# Changing a minibinder against an Agathobaculum capsid cement protein

The starting design was an 86-residue minibinder with four strands and a helix, and modelling could not place it reliably on its target, a capsid cement protein from uncultured Agathobaculum sp. Every structure and binding outcome here came from computation, and none from experiment.

Target sequence, possibly one domain of the protein: MNFGNSVNTSPYFQGEAGAAIEDPRGKAVKFSSGQFVLGTANDAVVGIVPITSDQNLQQGDPIDVVWKDMTLALAGGEIAAGDVLACDSNGAMVKASAAGGTIGVAMEAAASGQYFHMIVERGTFTAAG

Starting binder: SPHHGYPYRLRVVIARDGELVQQDVYLATPDNSLEIALAVAARIVEALRAEHDDPEDKEYRMEALLVEIDKKGRRRIVSHHLIIIQ

This is the structural model for those sequences.
Amino acid sequence: MNFGNSVNTSPYFQGEAGAAIEDPRGKAVKFSSGQFVLGTANDAVVGIVPITSDQNLQQGDPIDVVWKDMTLALAGGEIAAGDVLACDSNGAMVKASAAGGTIGVAMEAAASGQYFHMIVERGTFTAAG
Amino acid sequence: SPHHGYPYRLRVVIARDGELVQQDVYLATPDNSLEIALAVAARIVEALRAEHDDPEDKEYRMEALLVEIDKKGRRRIVSHHLIIIQ
Repeated sequence: MNFGNSVNTSPYFQGEAGAAIEDPRGKAVKFSSGQFVLGTANDAVVGIVPITSDQNLQQGDPIDVVWKDMTLALAGGEIAAGDVLACDSNGAMVKASAAGGTIGVAMEAAASGQYFHMIVERGTFTAAG
Repeated sequence: SPHHGYPYRLRVVIARDGELVQQDVYLATPDNSLEIALAVAARIVEALRAEHDDPEDKEYRMEALLVEIDKKGRRRIVSHHLIIIQ
């Protein structure tokens, strides 16, 4: 068996959930009032919750957030490699198209509902480009 | 007597073709978490390839998270590994 040459340890931030989150895995979160909550459409999100996260989080529960480098994320629509990624209404990754916050770029293509590799880096999308 | 004062749990999740297909928990320590993750990956992916009749070079993705659970049941992340398995 070959593990490929990509064993990555991405930096993460550990904080608290600011509300109940049914399934945070591979989804983007924003920082709100000292805690992390699930992002919505084009929010200025700060990172991606790893797929090893617990489900059914309650307010105050620990939550991990990958804020830089490589992670798996959930696609909320069709993704092409190289797409600039924004958060959709469910916290999932979609190709950025409206002005707002972005959270990185896709390393590979994905269909809606699939987990895919991305590079996490906060940014801003300007609707003209 | 053994000192198990800070139990660590290695939480492993595997994706196949973008779907989460396996979740498991193992005992590991900060010093051996990557070695355990790689050994677990080899074993689980071999079984998954047999189950799905996958070719030997099919790629899998794995996240492995070493968690320390304190006396109050709160978890602390000790290490996080993202592994591509071929």

Each mutant was built on the best design so far, called the parent, and compared with it. All substitutions were in the binder.

## 1. R75F/I77V/I84M

R75F/I77V/I84M was predicted to bind more loosely than the parent. All three substitutions lay in the fourth strand, exchanging a positive charge for an aromatic ring and reshaping two hydrophobic side chains. Neither design docked convincingly, so contacts could not explain the result.

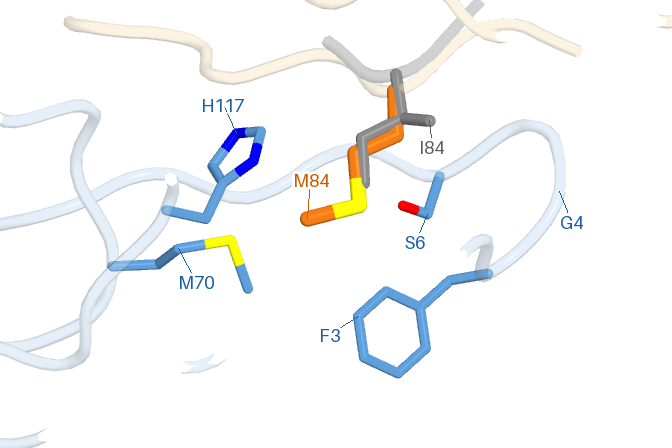
I84M near target F3, G4 and M70, with the old side chain gray, the new one orange and target residues blue. Throughout, dashed lines are the polar contacts of just the one model drawn; the text counts only contacts that most of the models share.

## 2. A42K/L82E/I84L

Between the parent and A42K/L82E/I84L, the parent was the better predicted binder. The mutant put charges at formerly nonpolar positions in the helix and fourth strand. Charges are costly to bury, but without a trustworthy pose that explanation remained a guess.

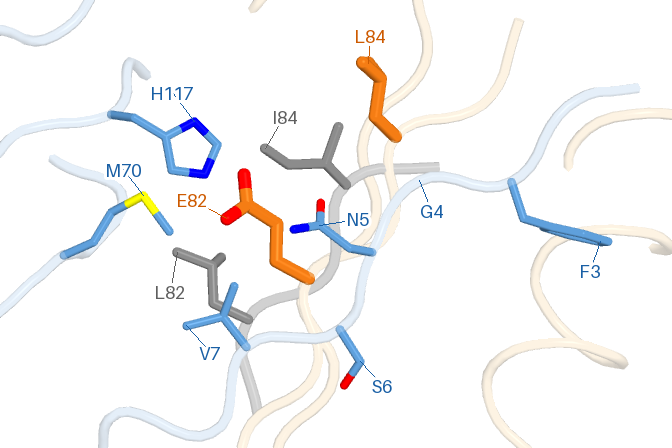
L82E and I84L near target G4, V7 and M70.

## 3. R11Y/V45L

R11Y/V45L made the computed interaction weaker. A first-strand arginine became a neutral aromatic residue, and a helix valine grew into leucine. Placement stayed uncertain, leaving no contacts to compare.

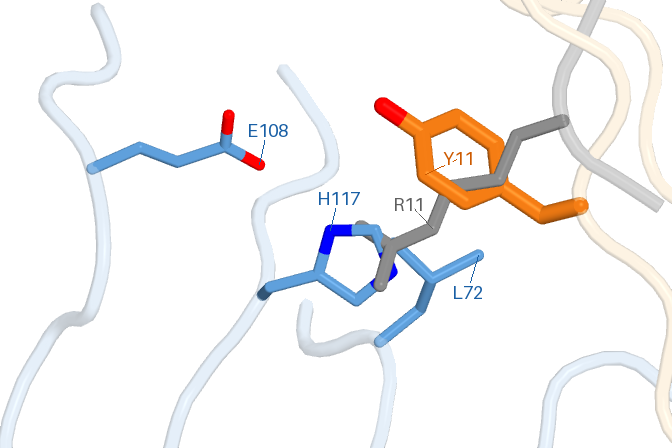
R11Y near target L72, E108 and H117, with the old binder laid onto the new pose.

## 4. L34H/L82E

Once L34H/L82E was introduced, predicted binding weakened. Leucines in the helix and fourth strand both became more polar. L82E had now appeared in two losing mutants, though never alone.

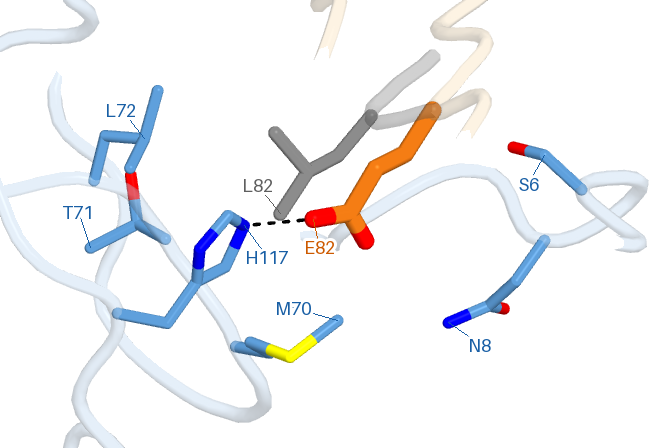
L82E near target M70, L72 and H117.

## 5. R75V/I83H

R75V/I83H was expected to bind less tightly than the parent. The fourth strand lost a charge at one position and gained a polar ring at another. No dependable interface emerged to show which mattered.

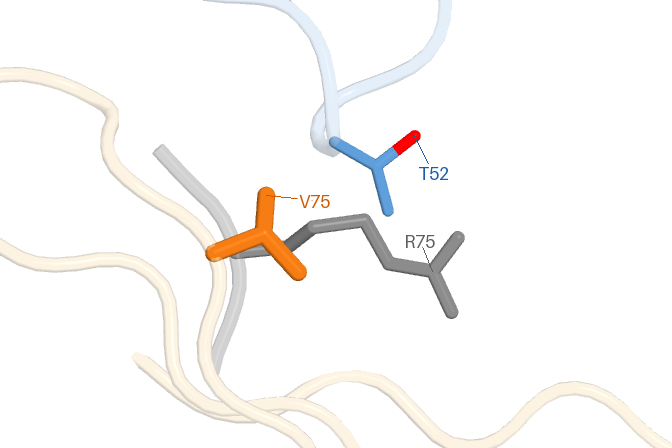
R75V near target T52, with the old binder laid onto the new pose.

## 6. R11Q/L20R

Compared with R11Q/L20R, the parent was modelled as the better binder. The pair removed a positive charge from the first strand and put one in place of a second-strand leucine. Preserving net charge was not enough to preserve predicted binding.

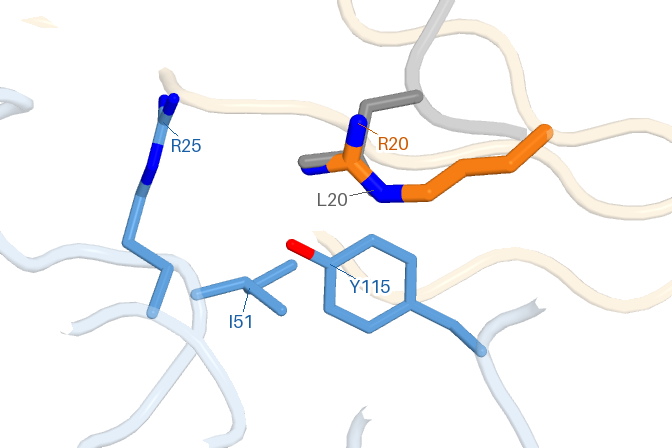
L20R near target R25, I51 and Y115.

## 7. R11E/I84L/Q86M

R11E/I84L/Q86M gave a weaker predicted interaction than the parent. It reversed a first-strand charge, reshaped a fourth-strand side chain and made the last residue hydrophobic. The docking again offered no reliable explanation.

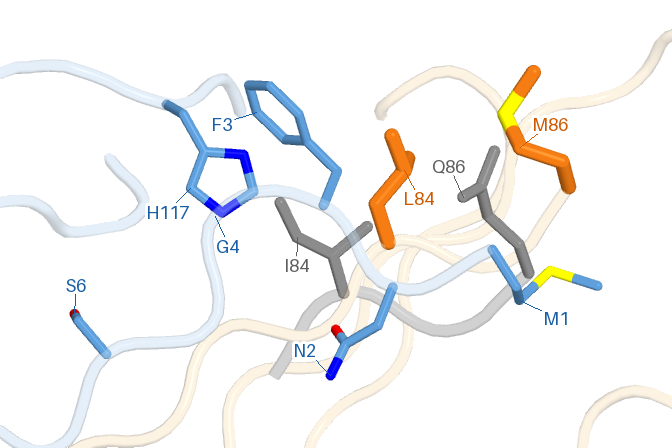
I84L and Q86M near target M1, N2, F3 and G4.

## 8. R11L/E46I

With R11L/E46I in place, computed binding declined. Charged residues in the first strand and helix became hydrophobic. Such side chains help mainly when a partner buries them, and no credible pose showed that happening.

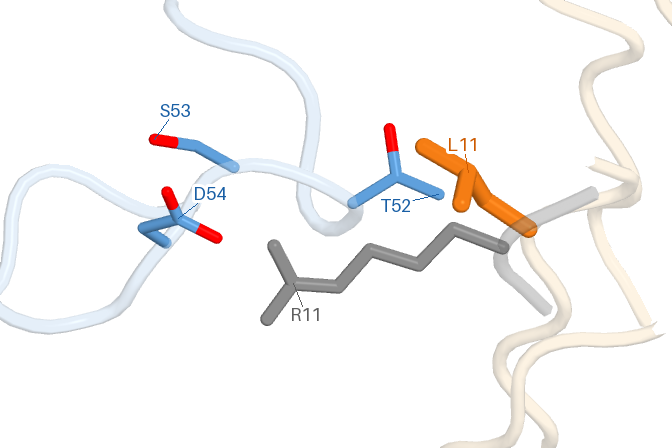
R11L near target T52, S53 and D54.

## 9. R11Q/L38F/R49A

R11Q/L38F/R49A was predicted to be a looser binder than the parent. Two arginines were lost, one from the first strand and one from the helix, while a helix leucine became a bulkier ring. The binder's position remained unresolved.

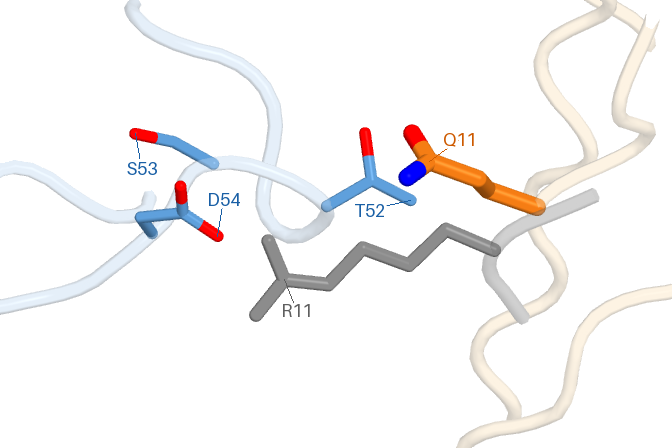
R11Q near target T52, S53 and D54.

## 10. E63W/R75Y

Of the parent and E63W/R75Y, the predictions favored the parent. Large aromatic side chains replaced charges in the third and fourth strands, but the added surface produced no convincing interface.

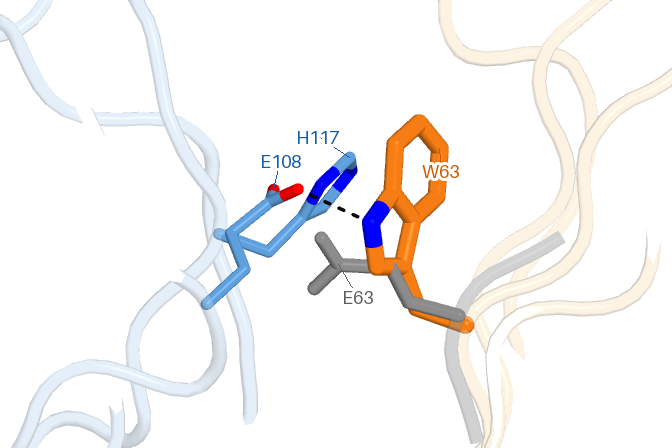
E63W near target E108 and H117, with the old binder laid onto the new pose.

## 11. R11Y/R76A

R11Y/R76A weakened the modelled interaction. It removed arginines from the first and fourth strands, and docking was still uncertain. Every mutant lacking binder R11 had lost ground, hinting that this arginine was useful, although each carried other substitutions. The starting design remained the parent.

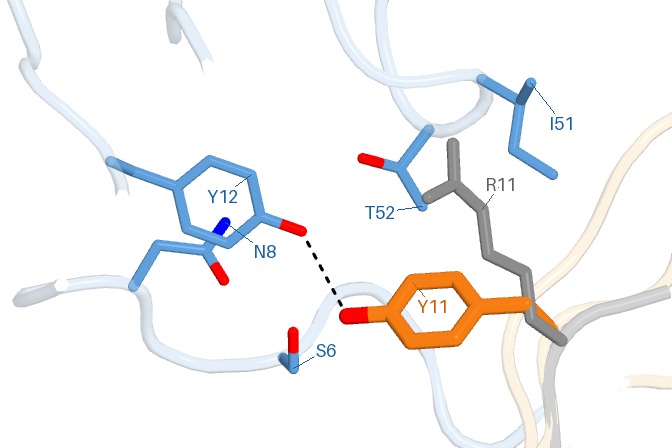
R11Y near target Y12, I51 and T52, with the old binder laid onto the new pose.

## 12. D17Y/R49H

Once D17Y/R49H was introduced, predicted binding strengthened greatly, and the mutant became the parent. Where the starting design had no reliable placement, this one settled against the target.

Binder Y17, in a loop, formed a backbone-to-backbone hydrogen bond with target Y115, a bond that did not directly involve its ring. On the binder's helix, H49 lay against target N5 and hydrogen-bonded to it. Histidine is shorter and less flexible than arginine and may have suited that neutral, polar partner better. Because the substitutions arrived together, neither could take the credit alone.

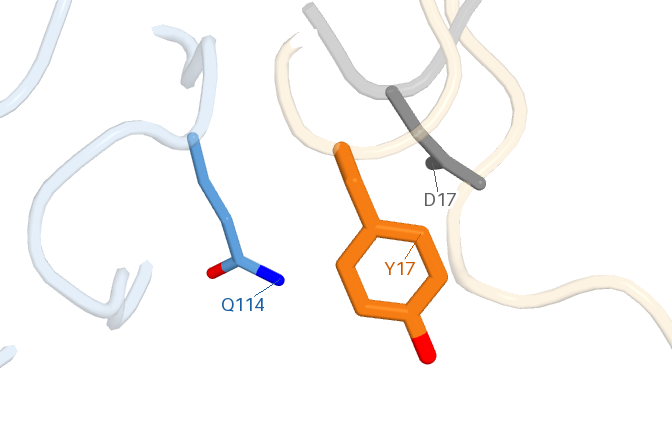
D17Y near target Q114, with the old binder laid onto the new pose.

## 13. L20M/R75E

L20M/R75E was predicted to bind far more loosely than the parent. In the parent, second-strand L20 nestled against target R25, I51 and Y115, while fourth-strand R75 formed a salt bridge with target D64. The mutant no longer docked reliably.

Glutamate at binder position 75 would be expected to repel the target's aspartate, and flexible methionine may have filled the leucine's place less well. Either or both could have caused the loss.

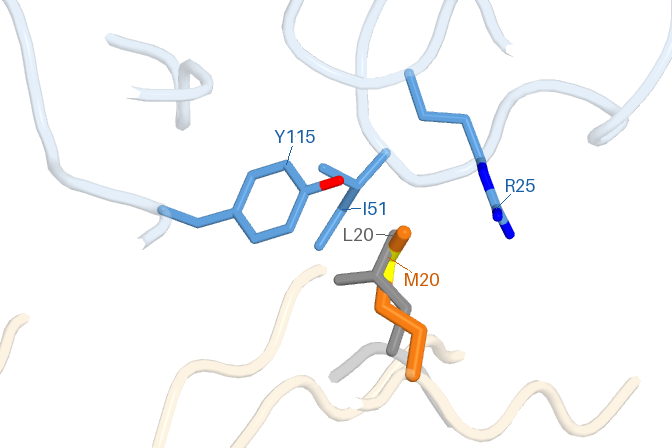
L20M near target R25, I51 and Y115.

## 14. E46M/D53T

Between the parent and E46M/D53T, neither was clearly the better predicted binder, so the parent was kept. Helix residue E46 had only grazed target N5 and V7, and methionine made no lasting contact. Binder loop position 53 had no consistent partner as either aspartate or threonine.

Elsewhere, binder S79 and H80 gained backbone hydrogen bonds to target Y12, and S79 also rested against it. New contacts thus appeared without an evident overall benefit.

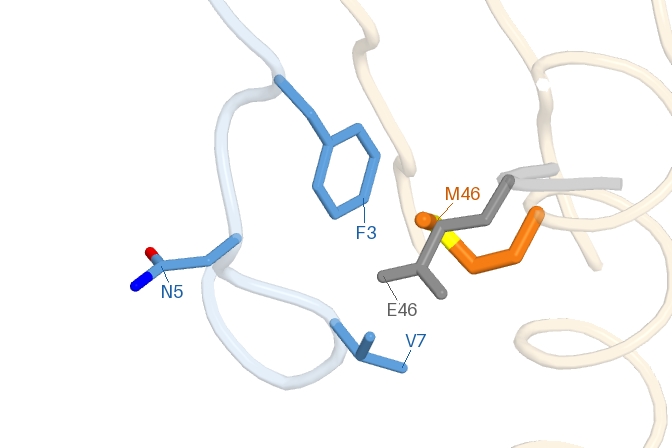
E46M near target F3, N5 and V7.

## 15. E63V/L65H

E63V/L65H left the computed interaction about as strong as before, and the parent was retained. Both positions lay in the third strand. Binder E63 had pressed against target I51 and L72 and hydrogen-bonded to their backbones and to target T71. Valine gave up those bonds but touched target I51, T52 and L72.

Binder H65 kept the leucine's contacts with target Y12 and T52 and added a hydrogen bond to the latter. The pose shifted, and binder L82 lost contact with target V7. Gains and losses plausibly cancelled on this partly polar surface.

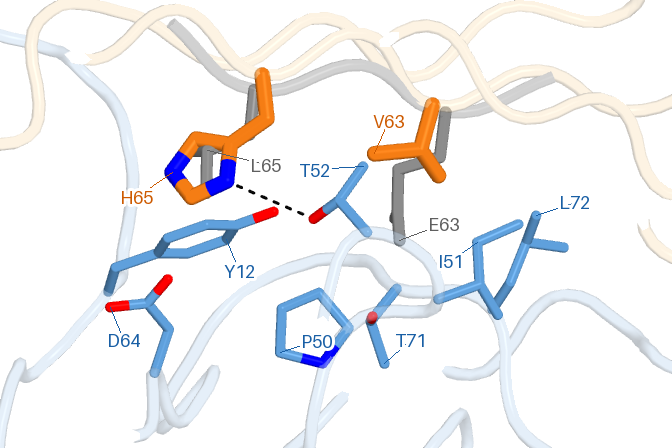
E63V and L65H near target Y12, I51, T52, T71 and L72.

## 16. Y17D/E63R/A64S

With Y17D/E63R/A64S, predicted binding strengthened, and this mutant became the parent. The restored D17 in the binder's loop kept the backbone bond to target Y115, so that bond did not require tyrosine.

In the third strand, R63 traded the glutamate's hydrogen bonds around target I51, T71 and L72 for one to target Y12, and lay against target Y12, I51 and T52. Binder S64, like the alanine before it, only brushed target T52.

The pose moved, bringing binder I77 and H80 against target Y12. Binder H81 lost its contact with that tyrosine, L82 its contact with target V7, and E59 its hydrogen bond to target Q114. The gain may have reflected this reseating more than any one side chain.

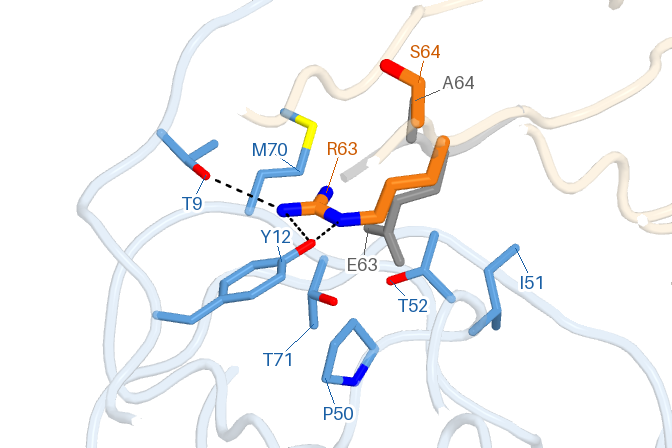
E63R and A64S near target Y12, I51, T52 and T71.

## 17. A15R/I84K

A15R/I84K was expected to bind much less tightly than the parent. First-strand A15 had sat against target Y115, and fourth-strand I84 had paired its backbone with target G4. The mutant had no dependable placement.

Arginine may have been too large for the space an alanine filled, and lysine may have brought an unpartnered charge beside the backbone pairing. The two effects could not be separated.

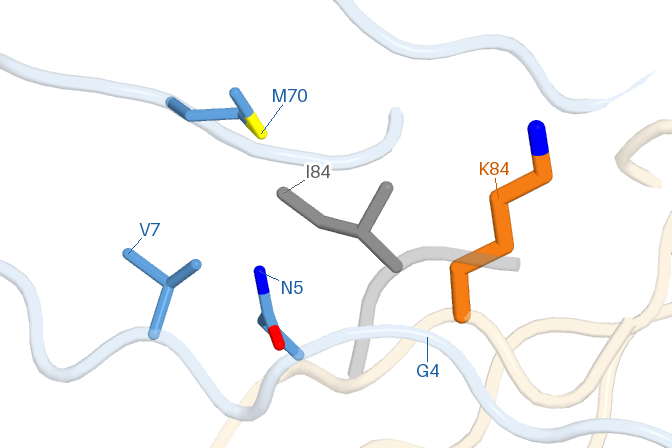
I84K near target G4, N5, V7 and M70, with the mutant laid onto the parent's pose.

## 18. L20M/L82I

Of the parent and L20M/L82I, the parent was by far the better predicted binder. Binder L20 had fitted against target R25, I51 and Y115, and fourth-strand L82 against target M70, L72 and H117. Although both substitutions preserved hydrophobicity, reliable docking disappeared.

Isoleucine branches closer to the backbone than leucine, so shape may have mattered. However, L20M had now accompanied two large losses and could have accounted for this one by itself.

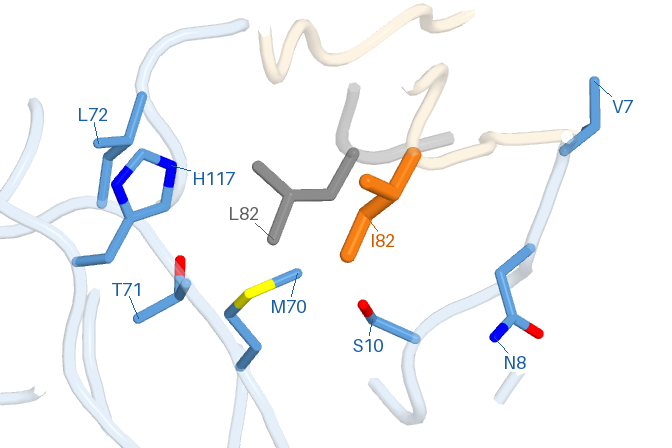
L82I near target M70, L72 and H117.

## 19. R63E/I84T

R63E/I84T made the predicted interaction far stronger, and the mutant was adopted. Back in the third strand, E63 hydrogen-bonded to target Y12 as the arginine had, and still touched target I51 and T52, though it no longer leaned on the tyrosine. Binder T84 preserved the backbone bond to target G4, while its neighbor I83 gained contact with target S6.

Threonine keeps isoleucine's strand-favoring branch but is smaller and polar, which may have suited the target's polar N-terminal stretch. The modest contact changes did not fully explain so large a gain, and neither substitution was tested alone.

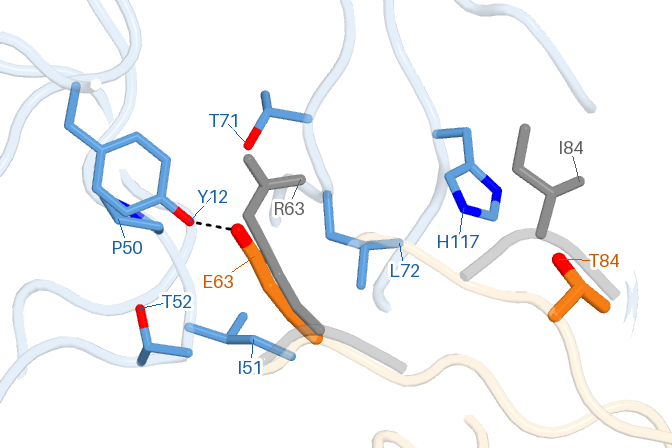
R63E and I84T near target Y12, I51, T52 and L72.

## What the predictions favor

The last mutant was the best overall, with a confidently modelled interface and far stronger predicted binding than the start. Positions 17 and 63 had reverted, leaving only R49H/A64S/I84T.

Final binder: SPHHGYPYRLRVVIARDGELVQQDVYLATPDNSLEIALAVAARIVEALHAEHDDPEDKEYRMESLLVEIDKKGRRRIVSHHLITIQ

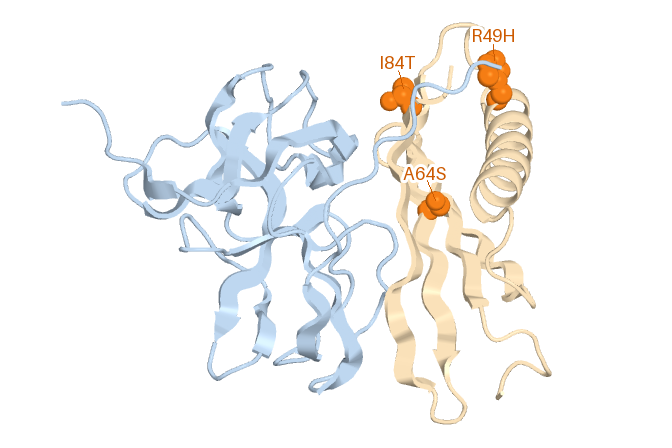
The final complex, with the target pale blue, the binder pale orange and side chains that differ from the start as orange spheres.

The predictions favor a binder that pairs its backbone with the target's N-terminal stretch, here through binder L82, T84 and Q86 bonding to target V7, G4 and N2. Hydrophobic side chains flanked this pairing: binder L38, I83 and I85 met target F3, while A42, V45 and I85 joined the stem of E46 around target M1.

On the target's body, the models favor leucine at binder position 82 against target M70, T71, L72 and H117, and at position 20 against target R25, I51 and Y115. Small A15 and the backbone of D17 also held target Y115. Binder V13, L65 and I77 supplied nonpolar surface across target I51, T52 and Y12, with E63 hydrogen-bonding to that tyrosine and H80 and H81 to target T9 and N8.

Arginines suited the acidic sites, with binder R11, R61 and R75 forming salt bridges to target D54, E108 and D64, respectively. Binder E59 remained close to the like charge of target E108, a possible weakness that went untested. The favored design also carried histidine at 49, serine at 64 and threonine at 84, although H49 and S64 made no notable final contacts.

The predictions argue against removing R11 or R75, replacing L20 or L82 even conservatively, and putting long, charged side chains at 15 or 84. Since every mutant combined substitutions, these cautions are inferences rather than isolated effects.